A tryptophan, large and flat, stood out in a helical site otherwise rich in leucine, methionine and small polar residues. The site belonged to ClpS, the ATP-dependent Clp protease adaptor from Chloroflexota, and the binder was a nanobody.

Target: MTMEGGTSQRTTPAEVHETSSGRSDRWAVVLLDDEHHSMNYVIWALLKTIPEMSTADASLVMLEAHNTGKGVVTLCGRDLAMSYRNALRVLQLGCEVETGW

Starting nanobody: EVQLVESGGGLVQTGGSLRLSCTASGSISSFLFMGWYRQVPGTQYELVAGILPDGRILYEDSVKGRFTISRDNAKNTLYLQMNSLKPEDTGMYYCAGFTKPEYRFSWGQGTQVTVSS

Predicted starting complex, target first:
């Protein structure tokens, strides 16, 4: 998803608690800070990999990673999170998955 | 409910200068990010410059030394001074901000910059 026609909003980690689904929809794909790639490369890689991510979303993830060391890319089920992590690693980005989100 | 309004775009010759302005209004307690993006239609948006909450400034490599981002907190206004403009700087320039208390990323409507050779 491009940023055309929309405002992007992100849920903070403190707002992600108590899931009624019971399935692993609380896995986080986490981007690590990257000193080897330009800001716009990171934004491009996120947009290429994560469906429906807007330029605003990708920008915020990149900036969070740059500012704090880690940026939360998305929350999803375990298998999908591992697939995203692997795809981002193919694009040479540091990326981990985390539970407990 | 945050509104961003850009101005200052126009047509200039290669080597010329422009100063873009972006005035923010609405329910804003602080900016977690403010910055400028640009796009040539049909291409991906490109982050040009940004200001982080701790005051660090980010520039895209191709504009370093030519563009200067700054902010006037009293006027709630973000600026982009664009010097030594090149045809490849042509595009629609958008002001963007990520703000408290809504934690929402807002965009302006854009201002056109055209650099002729």
């Amino acid at each position: 998803m491009t940023m055309e026609g929309g405002t992007s909003q992100r849920t903070t980690p403190a707002e992600v608690h108590e899931t009624s689904s019971g399935r692993s929809d609380r896995w986080a794909v986490v981007l690590l800070d990257d000193e080897h790639h330009s800001m716009n490369y990171v934004i491009w890689a996120l947009l290429k990999t994560i469906p429906e991510m807007s330029t605003a979303d990708a920008s915020l993830v990149m900036l969070e990673a740059h500012n704090t060391g880690k940026g939360v890319v998305t929350l999803c089920g375990r298998d999908l999170a591992m697939s995203y992590r692997n795809a981002l690693r193919v694009l040479q980005l540091g990326c981990e998955v985390e539970t407990g989100w | 409910e945050v509104q961003l309004v850009e101005s200052g775009g126009g047509l200039v010759q290669t080597g010329g200068s422009l100063r873009l302005s972006c005035t923010a209004s609405g329910s804003i307690s602080s900016f977690l990010f403010m910055g400028w993006y640009r796009q040539v239609p049909g291409t991906q948006y490109e982050l040009v410059a940004g200001i982080l909450p701790d005051g660090r400034i980010l520039y895209e490599d191709s504009v370093k030394g030519r563009f200067t981002i700054s902010r006037d907190n009293a006027k709630n206004t973000l600026y982009l001074q664009m010097n030594s403009l090149k045809p490849e700087d042509t595009g629609m320039y958008y002001c963007a901000g990520f703000t408290k208390p809504e934690y929402r990323f807002s965009w302006g409507q854009g201002t056109q910059v055209t650099v002729s050779s």

All structures and binding changes here were computed from modelled interfaces, and none was measured. Numbering runs sequentially along each chain, without an antibody scheme.

The tryptophan was target W44, which together with target L47 met the nanobody's framework Q44. Binder Y37 lay against target T55 and hydrogen-bonded to S59, while binder E46 and L47 covered target N40 and M39. The three CDR loops supplied further contacts.

## Variant 1: D54T and R104S

D54T with R104S was predicted to bind more loosely than the starting design. In CDR2, D54 had no steady contact, while R104 in CDR3 had hydrogen-bonded to target Q9. Serine may have been too short to reach that far, but the variant could not be placed reliably. The start remained the working design.

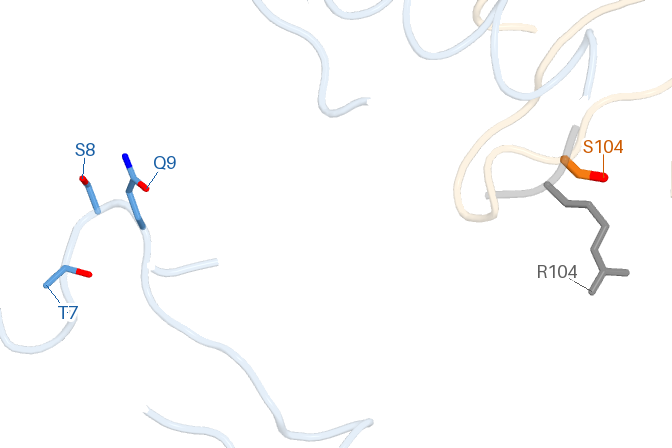
R104S beside target T7, S8 and Q9, with the old side chain gray, the new one orange and target residues blue. Each close-up shows one of several predicted models, with close polar atoms joined by dashes; only those that persist from model to model count as bonds in the text.

## Variant 2: F33L and R56F

With F33L and R56F adopted, the target was expected to be held more weakly. F33 in CDR1 had rested on target L63, and R56 in CDR2 had hydrogen-bonded to target N67. The pair removed an aromatic ring and a hydrogen-bond donor. Either could have mattered, and the new pose was uncertain.

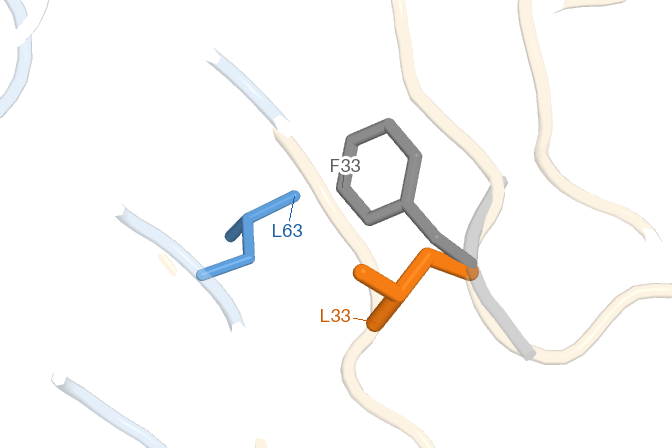
F33L near target L63, with the variant overlaid on the earlier pose.

## Variant 3: L58M and F105M

L58M and F105M left a weaker predicted binder. L58 in CDR2 had lain against target M39 and H66. F105 in CDR3 had covered target A56 and L60, and its backbone had hydrogen-bonded to that of target S8. Methionine is hydrophobic too, but more flexible, and may have fitted less snugly. No dependable pose emerged.

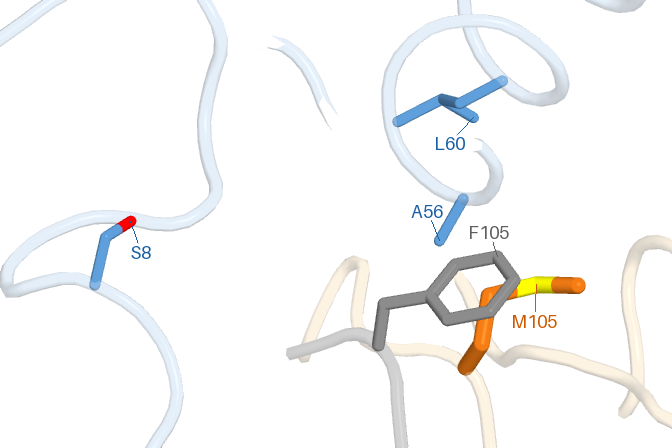
F105M with target S8, A56 and L60.

## Variant 4: F33L and R56P

F33L paired with R56P likely loosened binding in the model. The contacts with target L63 and N67 were again at stake, and the pose was unresolved. Proline cannot donate a hydrogen bond and constrains the backbone, but its effect could not be separated from that of F33L.

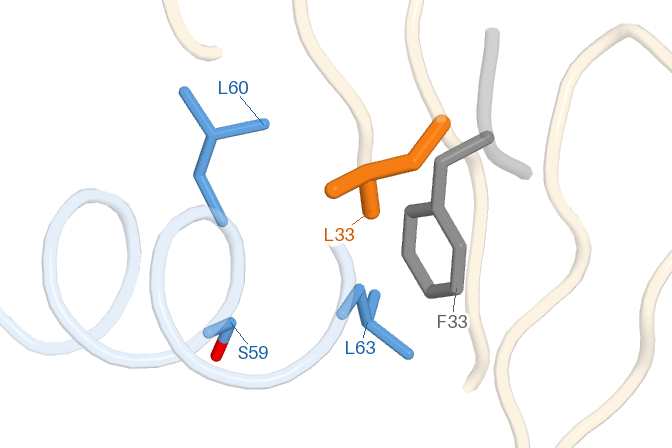
F33L beside target S59, L60 and L63.

## Variant 5: F98Y and R104K

Once F98Y and R104K were made, the predicted hold on the target tightened. In CDR3, Y98 sat against target L60 as phenylalanine had, while K104 lay along target Q9 where arginine had hydrogen-bonded. The ring and the positive charge both survived, but the contacts did not show which replacement helped. This became the working design.

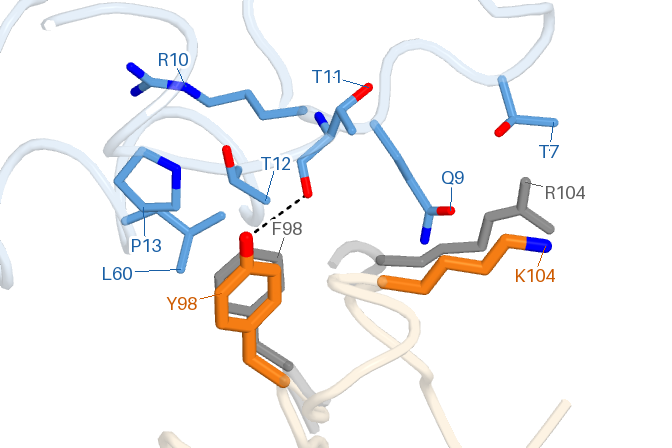
F98Y and R104K with target L60, T7 and the stretch from Q9 to P13.

## Variant 6: Y98H and Y103H

Y98H and Y103H made for a far weaker predicted binder, with no reliable placement. Y98 had covered target L60, whereas Y103, also in CDR3, had only grazed target R10 and T12. Smaller, more polar histidine plausibly suited the leucine poorly, though neither replacement was tested alone.

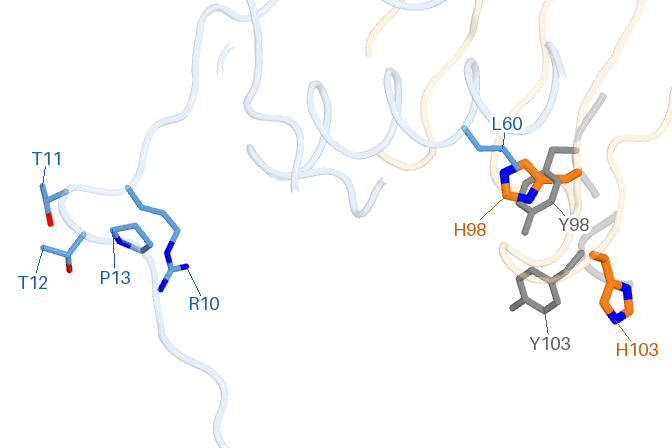
Y98H and Y103H with target R10, T11, T12, P13 and L60.

## Variant 7: L58V and Y59A

L58V with Y59A was predicted to be about on par with the working design. In CDR2, V58 kept the contact with target M39 but gave up H66, and A59 brushed M39 as lightly as tyrosine had. Binder E60 also lost a hydrogen bond to target N40. Those lost contacts seemed dispensable, but the pair was not kept.

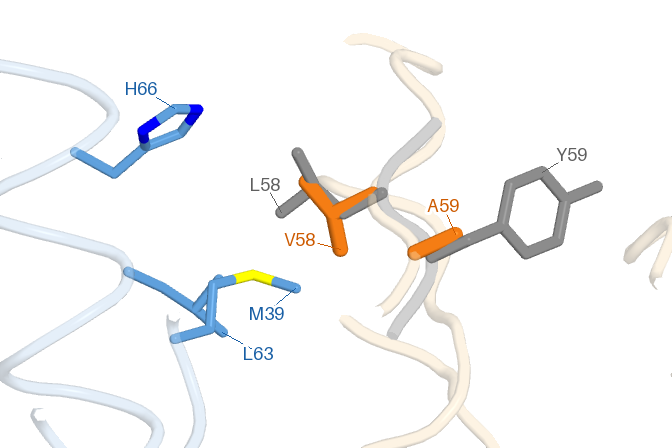
L58V and Y59A near target M39, L63 and H66.

## Variant 8: E102L and F105K

With E102L and F105K in CDR3, the modelled grip became far weaker. E102 had no steady partner, while F105 had covered target A56 and L60. Putting a charge on that nonpolar patch was the likelier cause, although the variant's own pose was too uncertain to confirm it.

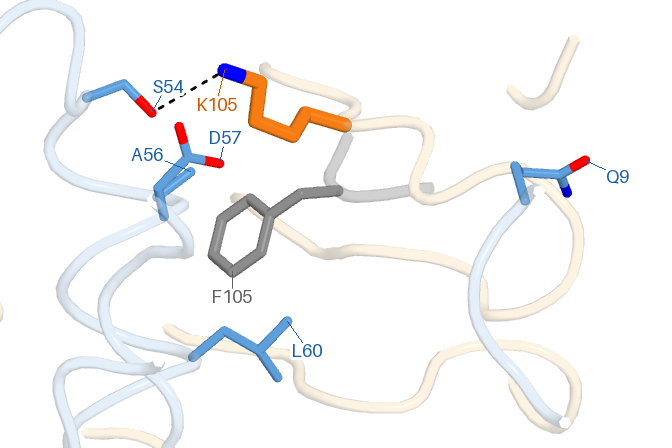
F105K among target Q9, S54, A56, D57 and L60.

## Variant 9: P53S

P53S left the nanobody a stronger predicted binder. Neither residue at this CDR2 position touched the target steadily, so contacts did not explain the gain. Removing proline may have let the loop settle differently. The replacement joined the working design.

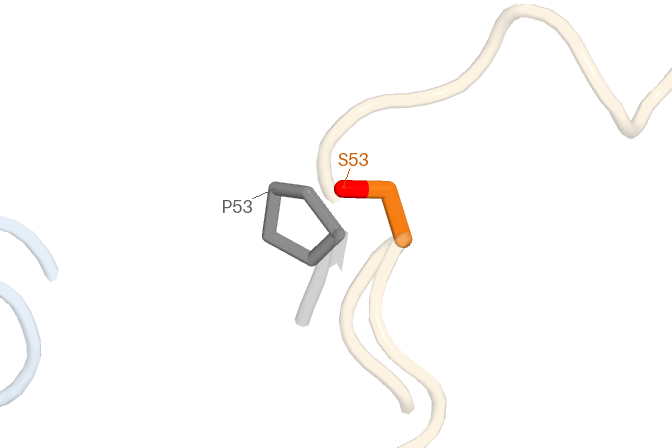
P53S, with no target residue near enough to draw.

## Variant 10: L58F and S106D

L58F with S106D was predicted to bind far more loosely, and its position on the target was unclear. L58 had met target M39 and H66, and S106 in CDR3 had skimmed target T7. Since valine had been tolerated at 58, a bulky ring may have crowded that spot, but the new negative charge could also have been responsible.

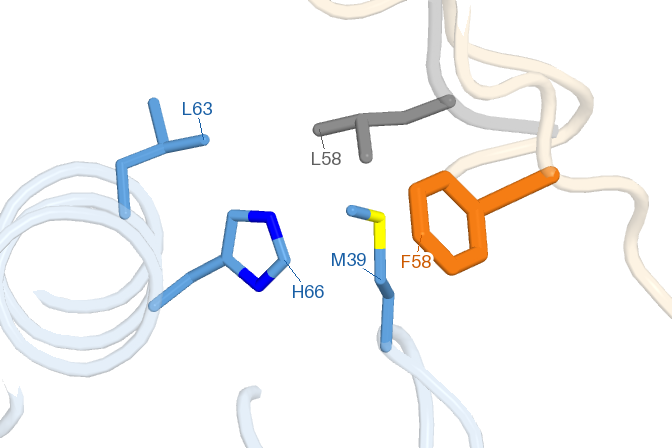
L58F with target M39, L63 and H66.

## Variant 11: F33Y

With F33Y alone, the target was expected to be held far more weakly. The ring still lay on target L63, so no lost contact accounted for the drop. The added hydroxyl perhaps had no room or no good partner. Together with the F33L pairs, this suggested a preference for a plain aromatic ring.

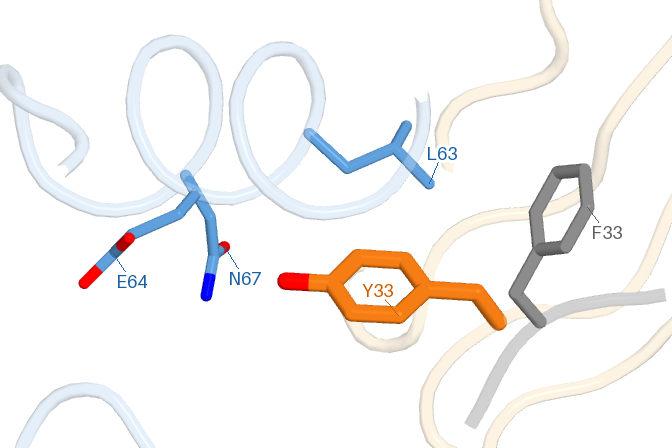
F33Y near target L63, E64 and N67.

## Variant 12: I57L and T99N

I57L in CDR2 and T99N in CDR3 gave a stronger predicted binder. Neither position had a steady target contact before or after. Each adjoined interface residues and might have adjusted their presentation, but neither could be credited separately. Both entered the working design.

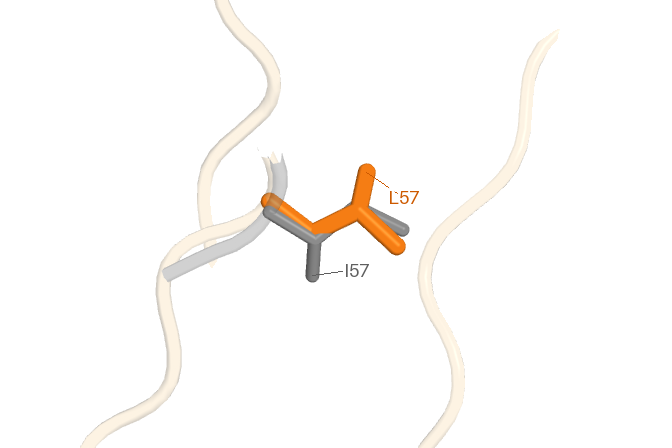
I57L, with no target residue close enough to show.

## Variant 13: R56K

R56K left predicted binding roughly level. Arginine had hydrogen-bonded to target N67, whereas lysine lay against target H66 and bonded to it instead. Binder E60 also regained its hydrogen bond to target N40. A long, positively charged donor apparently could use either neighbor. The working design kept arginine.

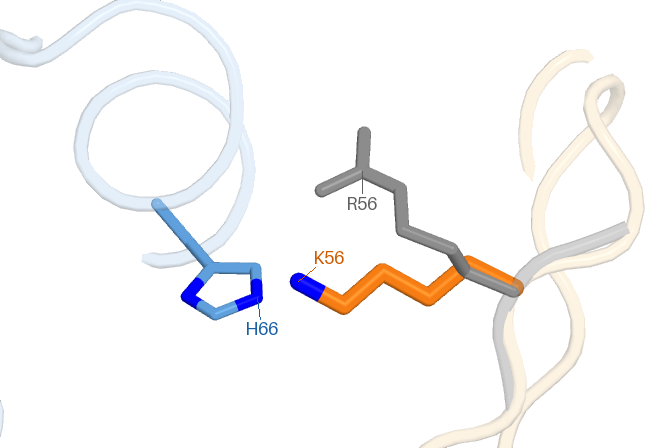
R56K beside target H66, with the old binder overlaid on the new pose.

## Variant 14: R56S and F105Y

With R56S and F105Y in place, the predicted hold was far weaker and the pose indeterminate. Serine shortened the side chain that had reached target N67, and tyrosine added a hydroxyl to the ring covering target A56 and L60. Lost reach, added polarity or both could have been the cost.

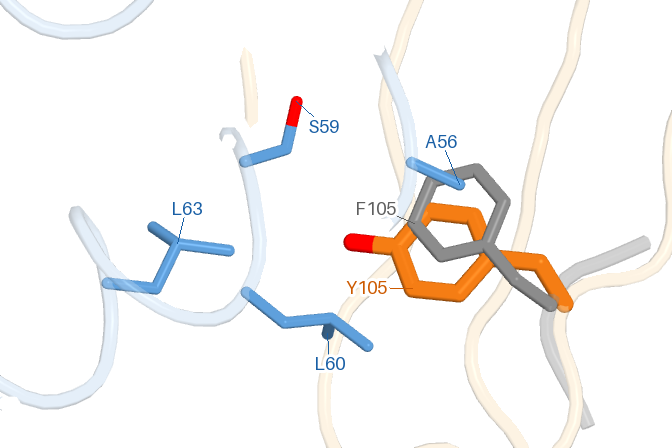
F105Y with target A56, S59, L60 and L63, the variant overlaid on the earlier pose.

## Variant 15: R56M and F105V

R56M and F105V produced a far weaker predicted binder that could not be positioned with confidence. Methionine kept some length but offered no donor for target N67, and valine had much less surface for target A56 and L60. Hydrophobicity alone seemed insufficient at one or both positions.

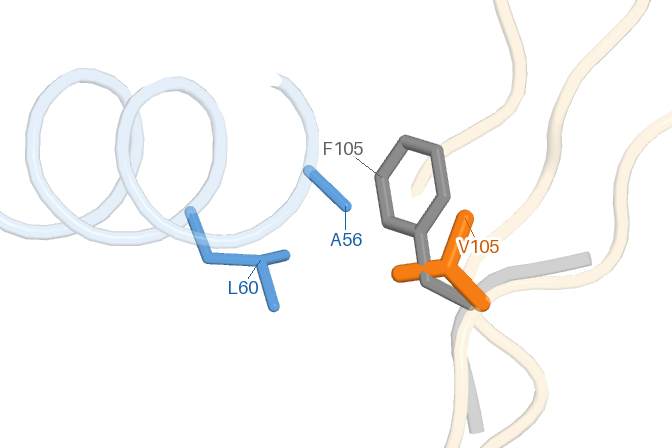
F105V near target A56 and L60, the variant overlaid on the earlier pose.

## Variant 16: Y103G

Y103G was predicted to bind about as well as the working design. Y103 by now had no steady target contact, and glycine made none. The ring's apparent dispensability pointed to Y98H as the likelier source of the loss in variant 6. The replacement was not carried forward.

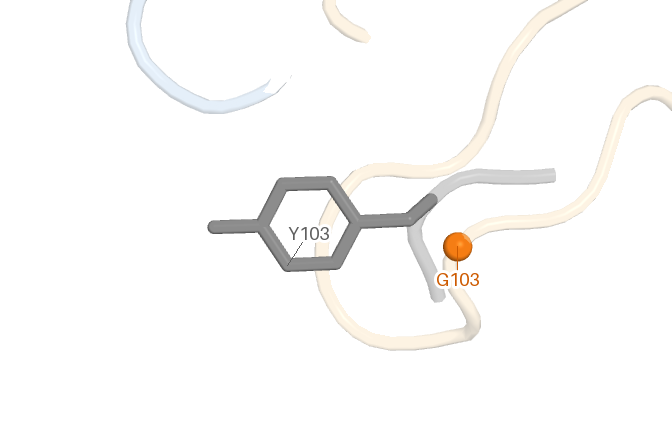
Y103G, with no target residue within drawing range.

## What the target favored

The best design was variant 12, carrying P53S, I57L, F98Y, T99N and R104K. It was predicted to bind far better than the start, with moderate confidence in its interface.

Final nanobody: EVQLVESGGGLVQTGGSLRLSCTASGSISSFLFMGWYRQVPGTQYELVAGILSDGRLLYEDSVKGRFTISRDNAKNTLYLQMNSLKPEDTGMYYCAGYNKPEYKFSWGQGTQVTVSS

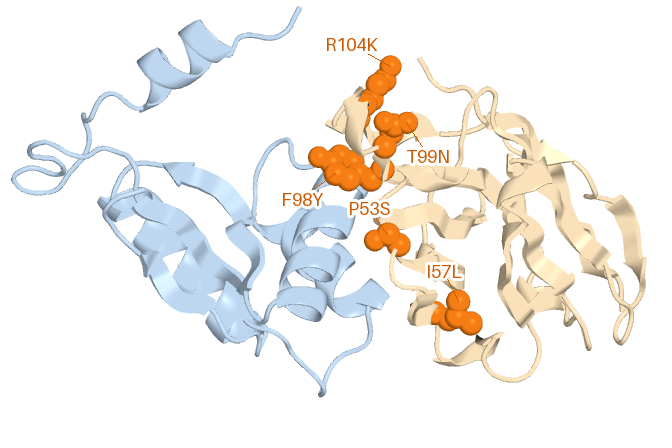
The final complex, with the target pale blue, the binder pale orange and side chains that differ from the start as orange spheres.

The predictions favored aromatic cover for the target's nonpolar helical surface: binder F33 on L63, Y98 on L60, and F105 on A56 and L60. They also favored a long basic side chain at binder 56, reaching target N67 or H66, and a compact aliphatic one at 58 against target M39.

The framework contacts were never varied. In the final model, binder Y37 and W107 met target T55, with Y37 also bonding to S59. Binder Q44 lay on target W44 and L47, binder E46 on N40, and binder L47 on M39, its backbone bonding to N40.

The clearest replacement to avoid was F33Y. The predictions also disfavored replacing F105, putting histidine at 98, methionine or phenylalanine at 58, or an uncharged residue at 56, though that evidence came only from pairs. They favored keeping the contact rings intact and exploring the loop positions around them, where serine at 53 and the pairing of leucine at 57 with asparagine at 99 helped without steadily touching the target.